# Side-chain replacements in a minibinder for a PucR family regulator

The target is a PucR family transcriptional regulator from Actinomadura, possibly a single domain of it.

Target sequence: MEPGFRDALLATLETWLECEGSAARAADRLFCHRNTVLNRLRKIEQLTGRTLARPGDLVELVLALSALRLHGAADGAHAEGPPARNGDGRPSR

Starting binder sequence: MSELEAEYERHFNLFIRAKSRLGPEDISRRYAREAKRIFERFLRKVRRTDDPEEQNRLFLRYARDMHRLMNRFVDAVLARRRAEAAADDD

Predicted structure:
């Protein structure tokens, strides 16, 4: 899977969480159709083996998002596309 | 306590244990206390309804609140790492 598509999946999950599980509101914020959000969320479920409707699985996905941010920063990964607040203050790694 | 509440508590406890491995102990303890407050508020609300749709809505709001907290936790850990890297350069 291309890195840009992975970042789109993760941004979609984060926006969906921020919208309290509303695919319609997430689509509005992402400037895409609701079906694009739903397809991306189902792709996340396929890739992780988790079901967003199950509370334990959703909690684990929230933790995984945080771990990815911390791991990416530790490896010196740069923010791409819309940066995850590319404000860690380093000019480059 | 119901089976659903026991399940929520198991997942919360695992979440807190996993989170404590992601950053310095002092930062982890501060955000663990706030996470517990968010979780306890969620439990109080979910106990007051038998409607599964309302329970799901309350859980999704709880998940949003935890995600927002985790973003602040990650920001704090990254800020600590930047400060430590800058001190090492001096």
């Amino acid at each position: 899977m291309e890195p840009g598509f992975r970042d789109a999946l993760l941004a979609t999950l984060e926006t969906w969480l921020e919208c309290e599980g509303s695919a319609a509101r997430a689509a509005d914020r992402l400037f895409c159709h609701r079906n694009t959000v739903l397809n991306r969320l189902r792709k996340i479920e396929q890739l992780t083996g988790r079901t967003l409707a199950r509370p334990g699985d959703l909690v684990e996905l929230v933790l995984a998002l945080s771990a990815l941010r911390l791991h990416g920063a530790a490896d010196g990964a740069h923010a791409e596309g819309p940066p995850a607040r590319n404000g860690d203050g380093r000019p480059s790694r | 306590m119901s089976e659903l509440e026991a399940e929520y508590e198991r997942h919360f406890n695992l979440f807190i244990r996993a989170k404590s491995r992601l950053g310095p102990e002092d930062i982890s303890r501060r955000y663990a206390r706030e996470a517990k407050r968010i979780f306890e508020r969620f439990l109080r609300k979910v106990r007051r309804t038998d409607d599964p749709e309302e329970q799901n809505r309350l859980f999704l709001r709880y998940a949003r609140d935890m995600h927002r907290l985790m973003n602040r936790f990650v920001d704090a850990v990254l800020a600590r790492r930047r400060a430590e890297a800058a001190a090492d350069d001096d």

All structures and binding outcomes here are computed predictions, and none has been measured.

## Candidate 1: H67→K, R81→Y

Do H67→K and R81→Y favour binding over the starting binder, our first template?

Result: They strongly disfavour predicted binding. In binder helix 3, K67 keeps histidine's contacts with target E14 and L17 and adds a salt bridge to E18. Y81, however, only grazes target L70, whose backbone accepted a hydrogen bond from arginine. That loss may contribute.

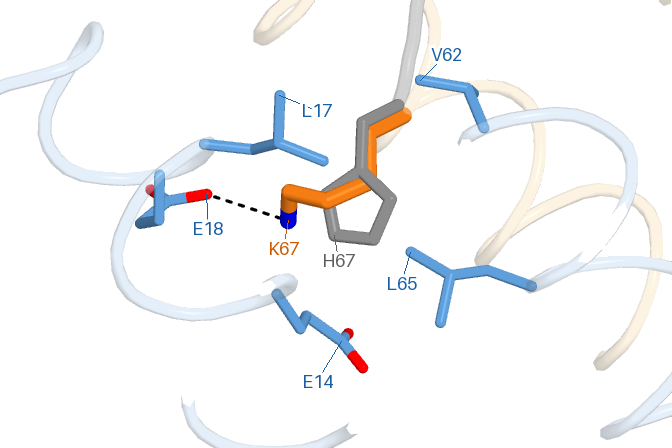
H67→K near target E14, L17 and E18, with the old side chain gray, the new one orange and target residues blue. Dashes in these pictures mark polar contacts in a single prediction; some don't hold up in repeat predictions, and the text doesn't count them.

## Candidate 2: L60→T, D75→N, R82→K

Would the L60→T, D75→N, R82→K variant be preferred over the template?

Result: No, the template is predicted to bind far better. Binder L60 rests against target W16, E20 and G21, whereas the shorter threonine reaches only E20. Neutral N75 gives up the salt bridge to target R69. Binder position 82 has no lasting contact either way, so the other replacements are likelier causes.

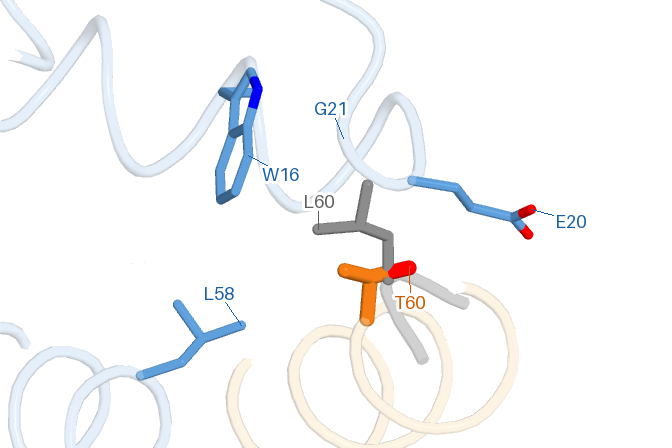
L60→T near target W16, E20 and G21.

## Candidate 3: F15→Q, R61→W, A63→S

True or false: F15→Q, R61→W and A63→S strengthen binding.

Result: False; predicted binding gets much weaker. No reliable bound arrangement emerges, so the new contacts are unknown. In the template, F15 in helix 1 covers target V59 and L63, A63 meets target L58, and R61 pairs with target E20. Polar side chains plausibly suit those greasy surfaces poorly, and tryptophan carries no charge.

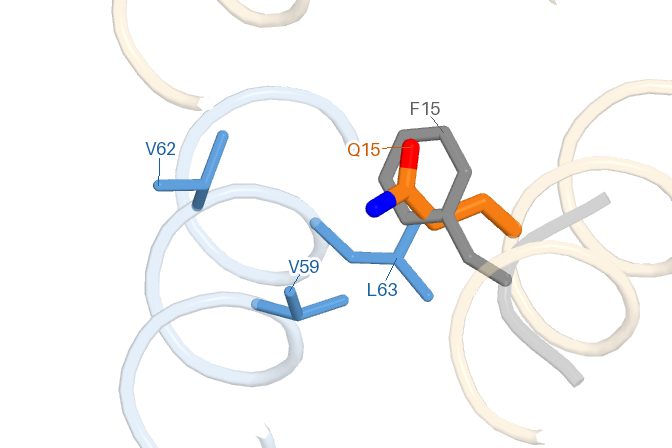
F15→Q near target V59, V62 and L63.

## Candidate 4: V77→P, L78→P, A85→S

What would you expect from V77→P, L78→P and A85→S?

Result: Expect weaker binding. Binder V77 and L78 both touch target L70, and L78 also reaches A73. Neither proline holds a contact, and position 85 has none before or after. Consecutive prolines probably distort the end of helix 3, and contacts shift along helix 1 too.

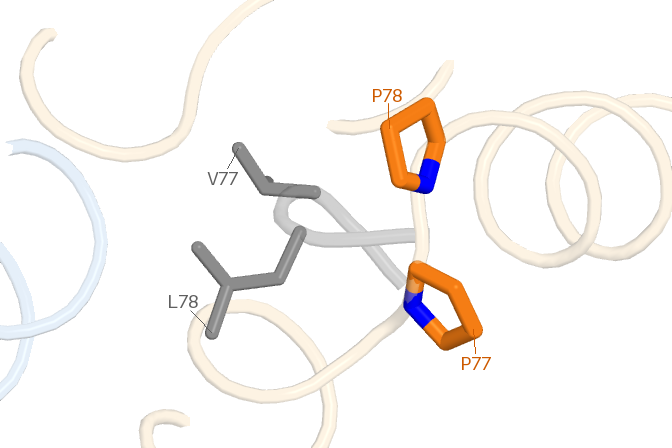
L78→P and V77→P, with the old binder laid onto the new pose and no target residue close enough to draw.

## Candidate 5: H67→F, L78→R

Is binding better after H67→F and L78→R, or not?

Result: It is predicted to be worse. F67 extends histidine's contacts to target E18, V62 and L65, but R78 only brushes target R69, L70 and A73, where leucine packed against the last two. A broader footprint at one site need not offset looser packing at another.

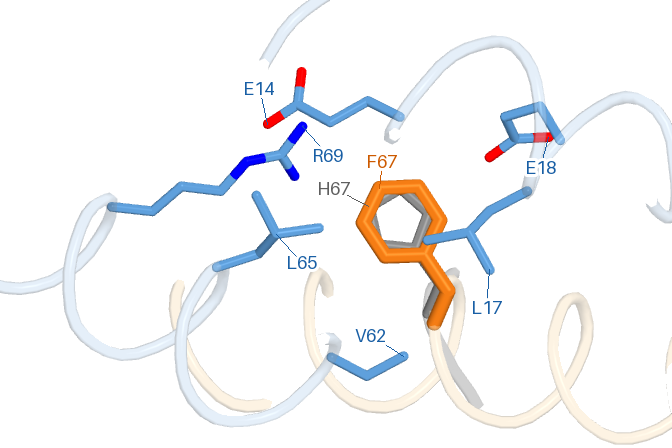
H67→F near target E14, L17, E18, V62 and L65.

## Candidate 6: R61→N, A63→D

Do R61→N and A63→D favour binding or disfavour it?

Result: They heavily disfavour predicted binding, leaving no trustworthy model of the complex. Asparagine cannot reproduce arginine's salt bridge to target E20. Aspartate puts a charge where alanine sat against target L58, which is probably costly to bury.

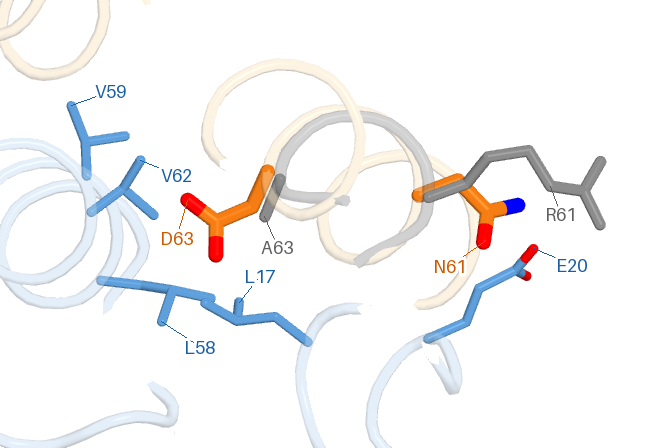
A63→D and R61→N, laid onto the earlier design's pose, near target E20, L58 and V59.

## Candidate 7: R61→K, R82→H

Would the R61→K, R82→H variant engage the target better than the template?

Result: No, the template is predicted to bind better. K61 still touches target E20 but loses the salt bridge, suggesting that arginine's reach matters as well as its charge. Binder position 82 stays out of steady contact, and binder M70 loses target S66.

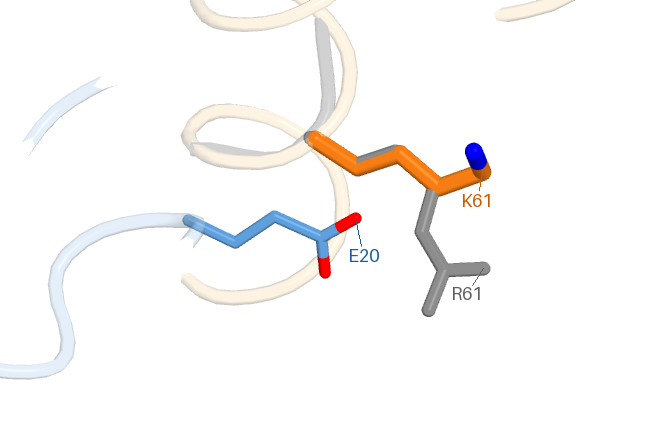
R61→K beside target E20.

## Candidate 8: N71→L, R82→G

True or false: N71→L and R82→G strengthen binding.

Result: False; modelled binding falls sharply. Leucine lies against target R69 but cannot make asparagine's hydrogen bond, and binder D75 also loses its salt bridge to that arginine. G82, like its predecessor, has no steady contact, though glycine may loosen the helix.

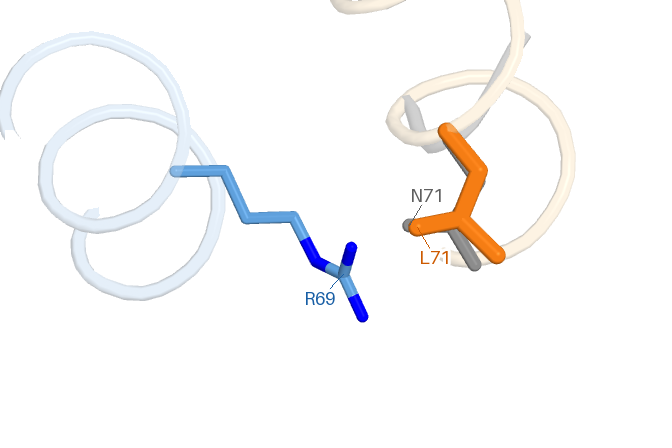
N71→L beside target R69.

## Candidate 9: Y8→R, F59→Q, R64→H

What would you expect from Y8→R, F59→Q and R64→H?

Result: Expect much weaker binding. R8 loses tyrosine's contact with target P55. Q59 keeps P55 but loses target L58 and V59. H64 gives up target L17 and the salt bridge to E20. New hydrogen bonds from binder H11 apparently cannot make up for so much.

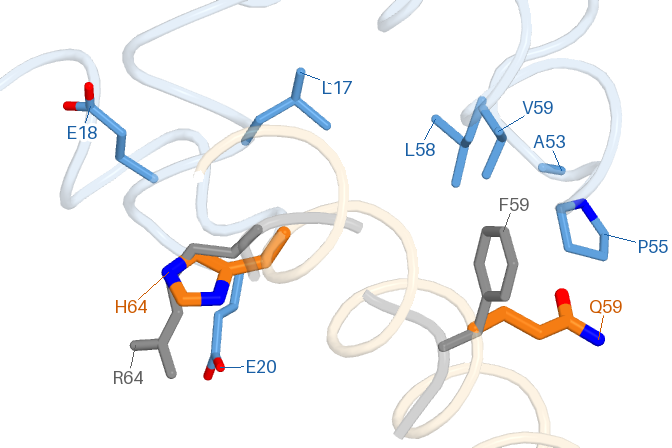
R64→H and F59→Q near target L17, E18, E20, P55, L58 and V59.

## Candidate 10: H11→F, V74→I

Is binding better after H11→F and V74→I, or not?

Result: It is predicted to be far worse. F11 trades histidine's contact with target G56 for V59 and V62. I74 keeps target R69 and L70 but loses S66, while binder V77 and R81 let go of L70. The larger isoleucine may be nudging helix 3 out of place.

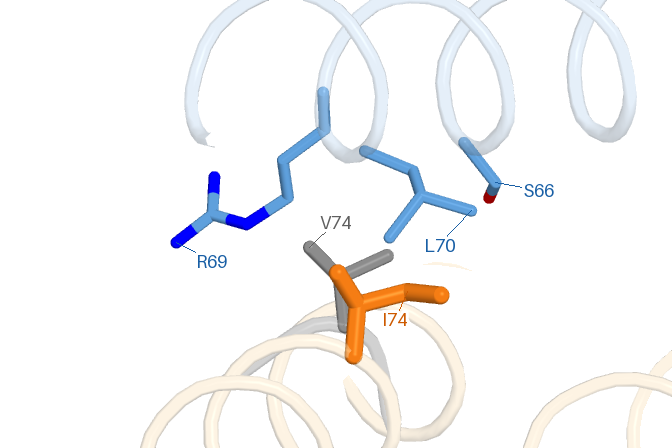
V74→I near target S66, R69 and L70.

## Candidate 11: R61→K, D75→E

Do R61→K and D75→E favour binding or disfavour it?

Result: They disfavour predicted binding. K61 again touches target E20 without a salt bridge, and the longer E75 no longer pairs with target R69. Both replacements preserve charge, so geometry seems to matter.

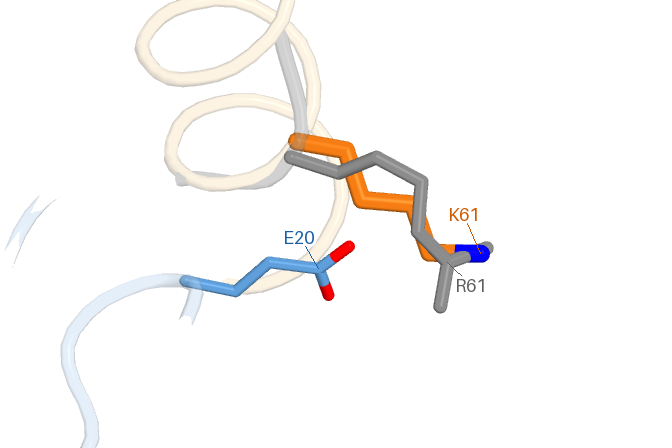
R61→K next to target E20.

## Candidate 12: H67→A, N71→S

Would the H67→A, N71→S variant be preferred over the template?

Result: No, the template is predicted to bind much better. A67 touches target V62 but abandons E14 and L17, and S71 loses the hydrogen bond to target R69. Both side chains are probably too short for their predecessors' jobs.

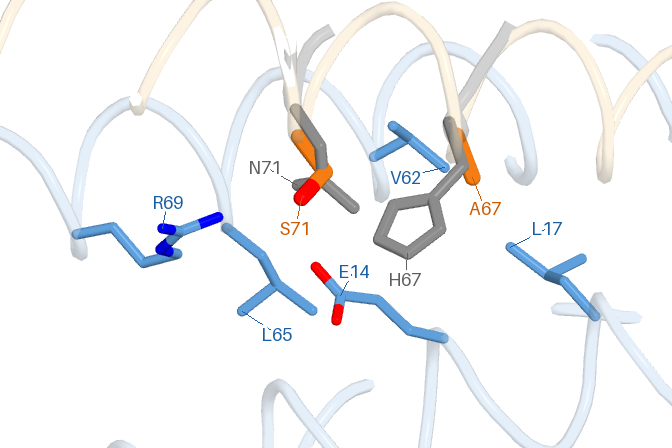
H67→A and N71→S near target E14, L17, V62 and R69.

## Candidate 13: L60→M, R68→L

True or false: L60→M and R68→L strengthen binding.

Result: True, predicted binding improves, and this candidate becomes the template. M60 keeps target W16 and E20 and exchanges G21 for L58, so flexible methionine may fit this nonpolar surface better. L68 scarcely meets target E18, and arginine's salt bridge there appears dispensable. Neither replacement is tested alone.

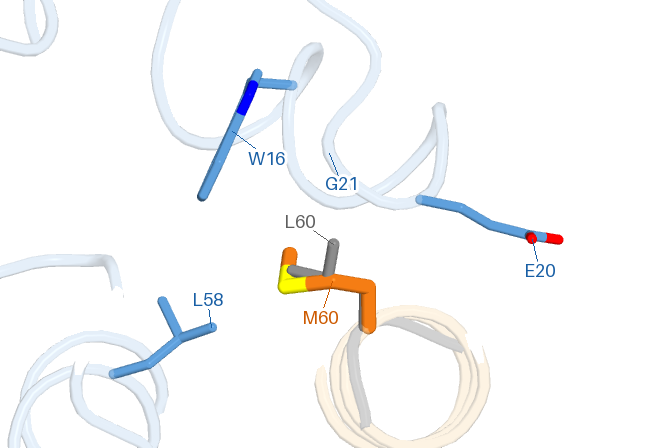
L60→M near target W16, E20, G21 and L58.

## Candidate 14: H11→F, L78→R

What would you expect from adding H11→F and L78→R to the new template?

Result: Expect much weaker binding. F11 keeps target G56 and adds P55 and V59. R78 retains target A73 and hydrogen-bonds to the backbone of R69, but loses L70 and brings two positive charges close together, which may be costly.

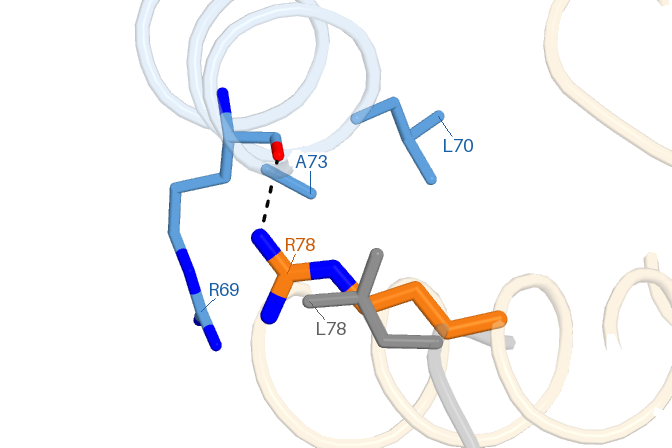
L78→R near target R69, L70 and A73.

## Candidate 15: H11→F, R48→A, L78→R

Is binding better after H11→F, R48→A and L78→R, or not?

Result: It is predicted to be far worse. F11 moves from target G56 to V59 and E60, while position 48 in binder helix 2 has no steady contact either way. R78 again bonds to the target R69 backbone, and binder R81 loses its hydrogen bond. Every R78 candidate gives up firm packing on target L70, a plausible common cause.

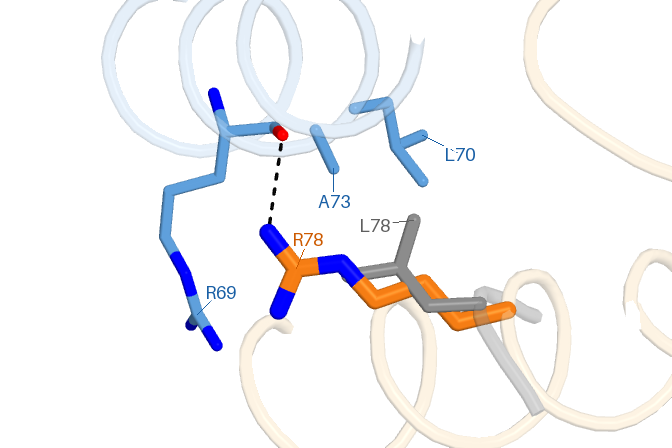
L78→R beside target R69, L70 and A73.

## Candidate 16: H11→F, R21→M, S28→A

Do H11→F, R21→M and S28→A favour binding or disfavour it?

Result: They favour predicted binding, and all three are carried forward. F11 covers target P55, G56 and V59. M21 reaches target A67, where arginine made no steady contact, and position 28 still makes none. Helix 1 gains nonpolar contacts through L14 and F15 but loses those of Y8, A18 and L22. F11 touches the same residues in candidate 14, so its companions seem to matter, and no single replacement can take the credit.

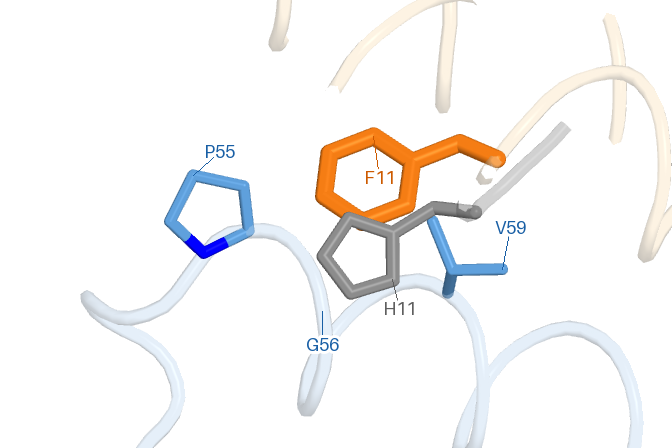
H11→F near target P55, G56 and V59.

## What this target wants from a binder

Candidate 16 is the best design overall, with a confidently modelled interface and better predicted binding than the start. It carries H11→F, R21→M, S28→A, L60→M and R68→L.

Final binder sequence: MSELEAEYERFFNLFIRAKSMLGPEDIARRYAREAKRIFERFLRKVRRTDDPEEQNRLFMRYARDMHLLMNRFVDAVLARRRAEAAADDD

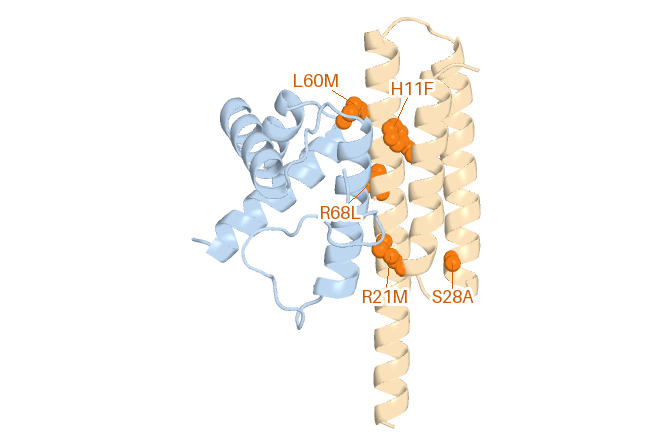
The final complex, with the target pale blue, the binder pale orange and side chains that differ from the start as orange spheres.

The predictions favour nonpolar side chains along the target's P55 to L70 helix. Binder F11, L14, F15 and M21 supply them from helix 1, and F59, M60, M70, V74 and V77 from helix 3. They also favour specific polar partners: binder R61 and R64 for target E20, N71 and D75 for target R69, and H67 against target E14 and L17.

Although replacements always come in groups, the predictions argue against polar residues at binder positions 15, 59 and 63, shorter side chains at 60, 67 and 71, prolines at 77 and 78, and arginine at 78. Even R61→K, D75→E and V74→I appear only in candidates with weaker predicted binding, so chemical similarity is no guarantee of fit.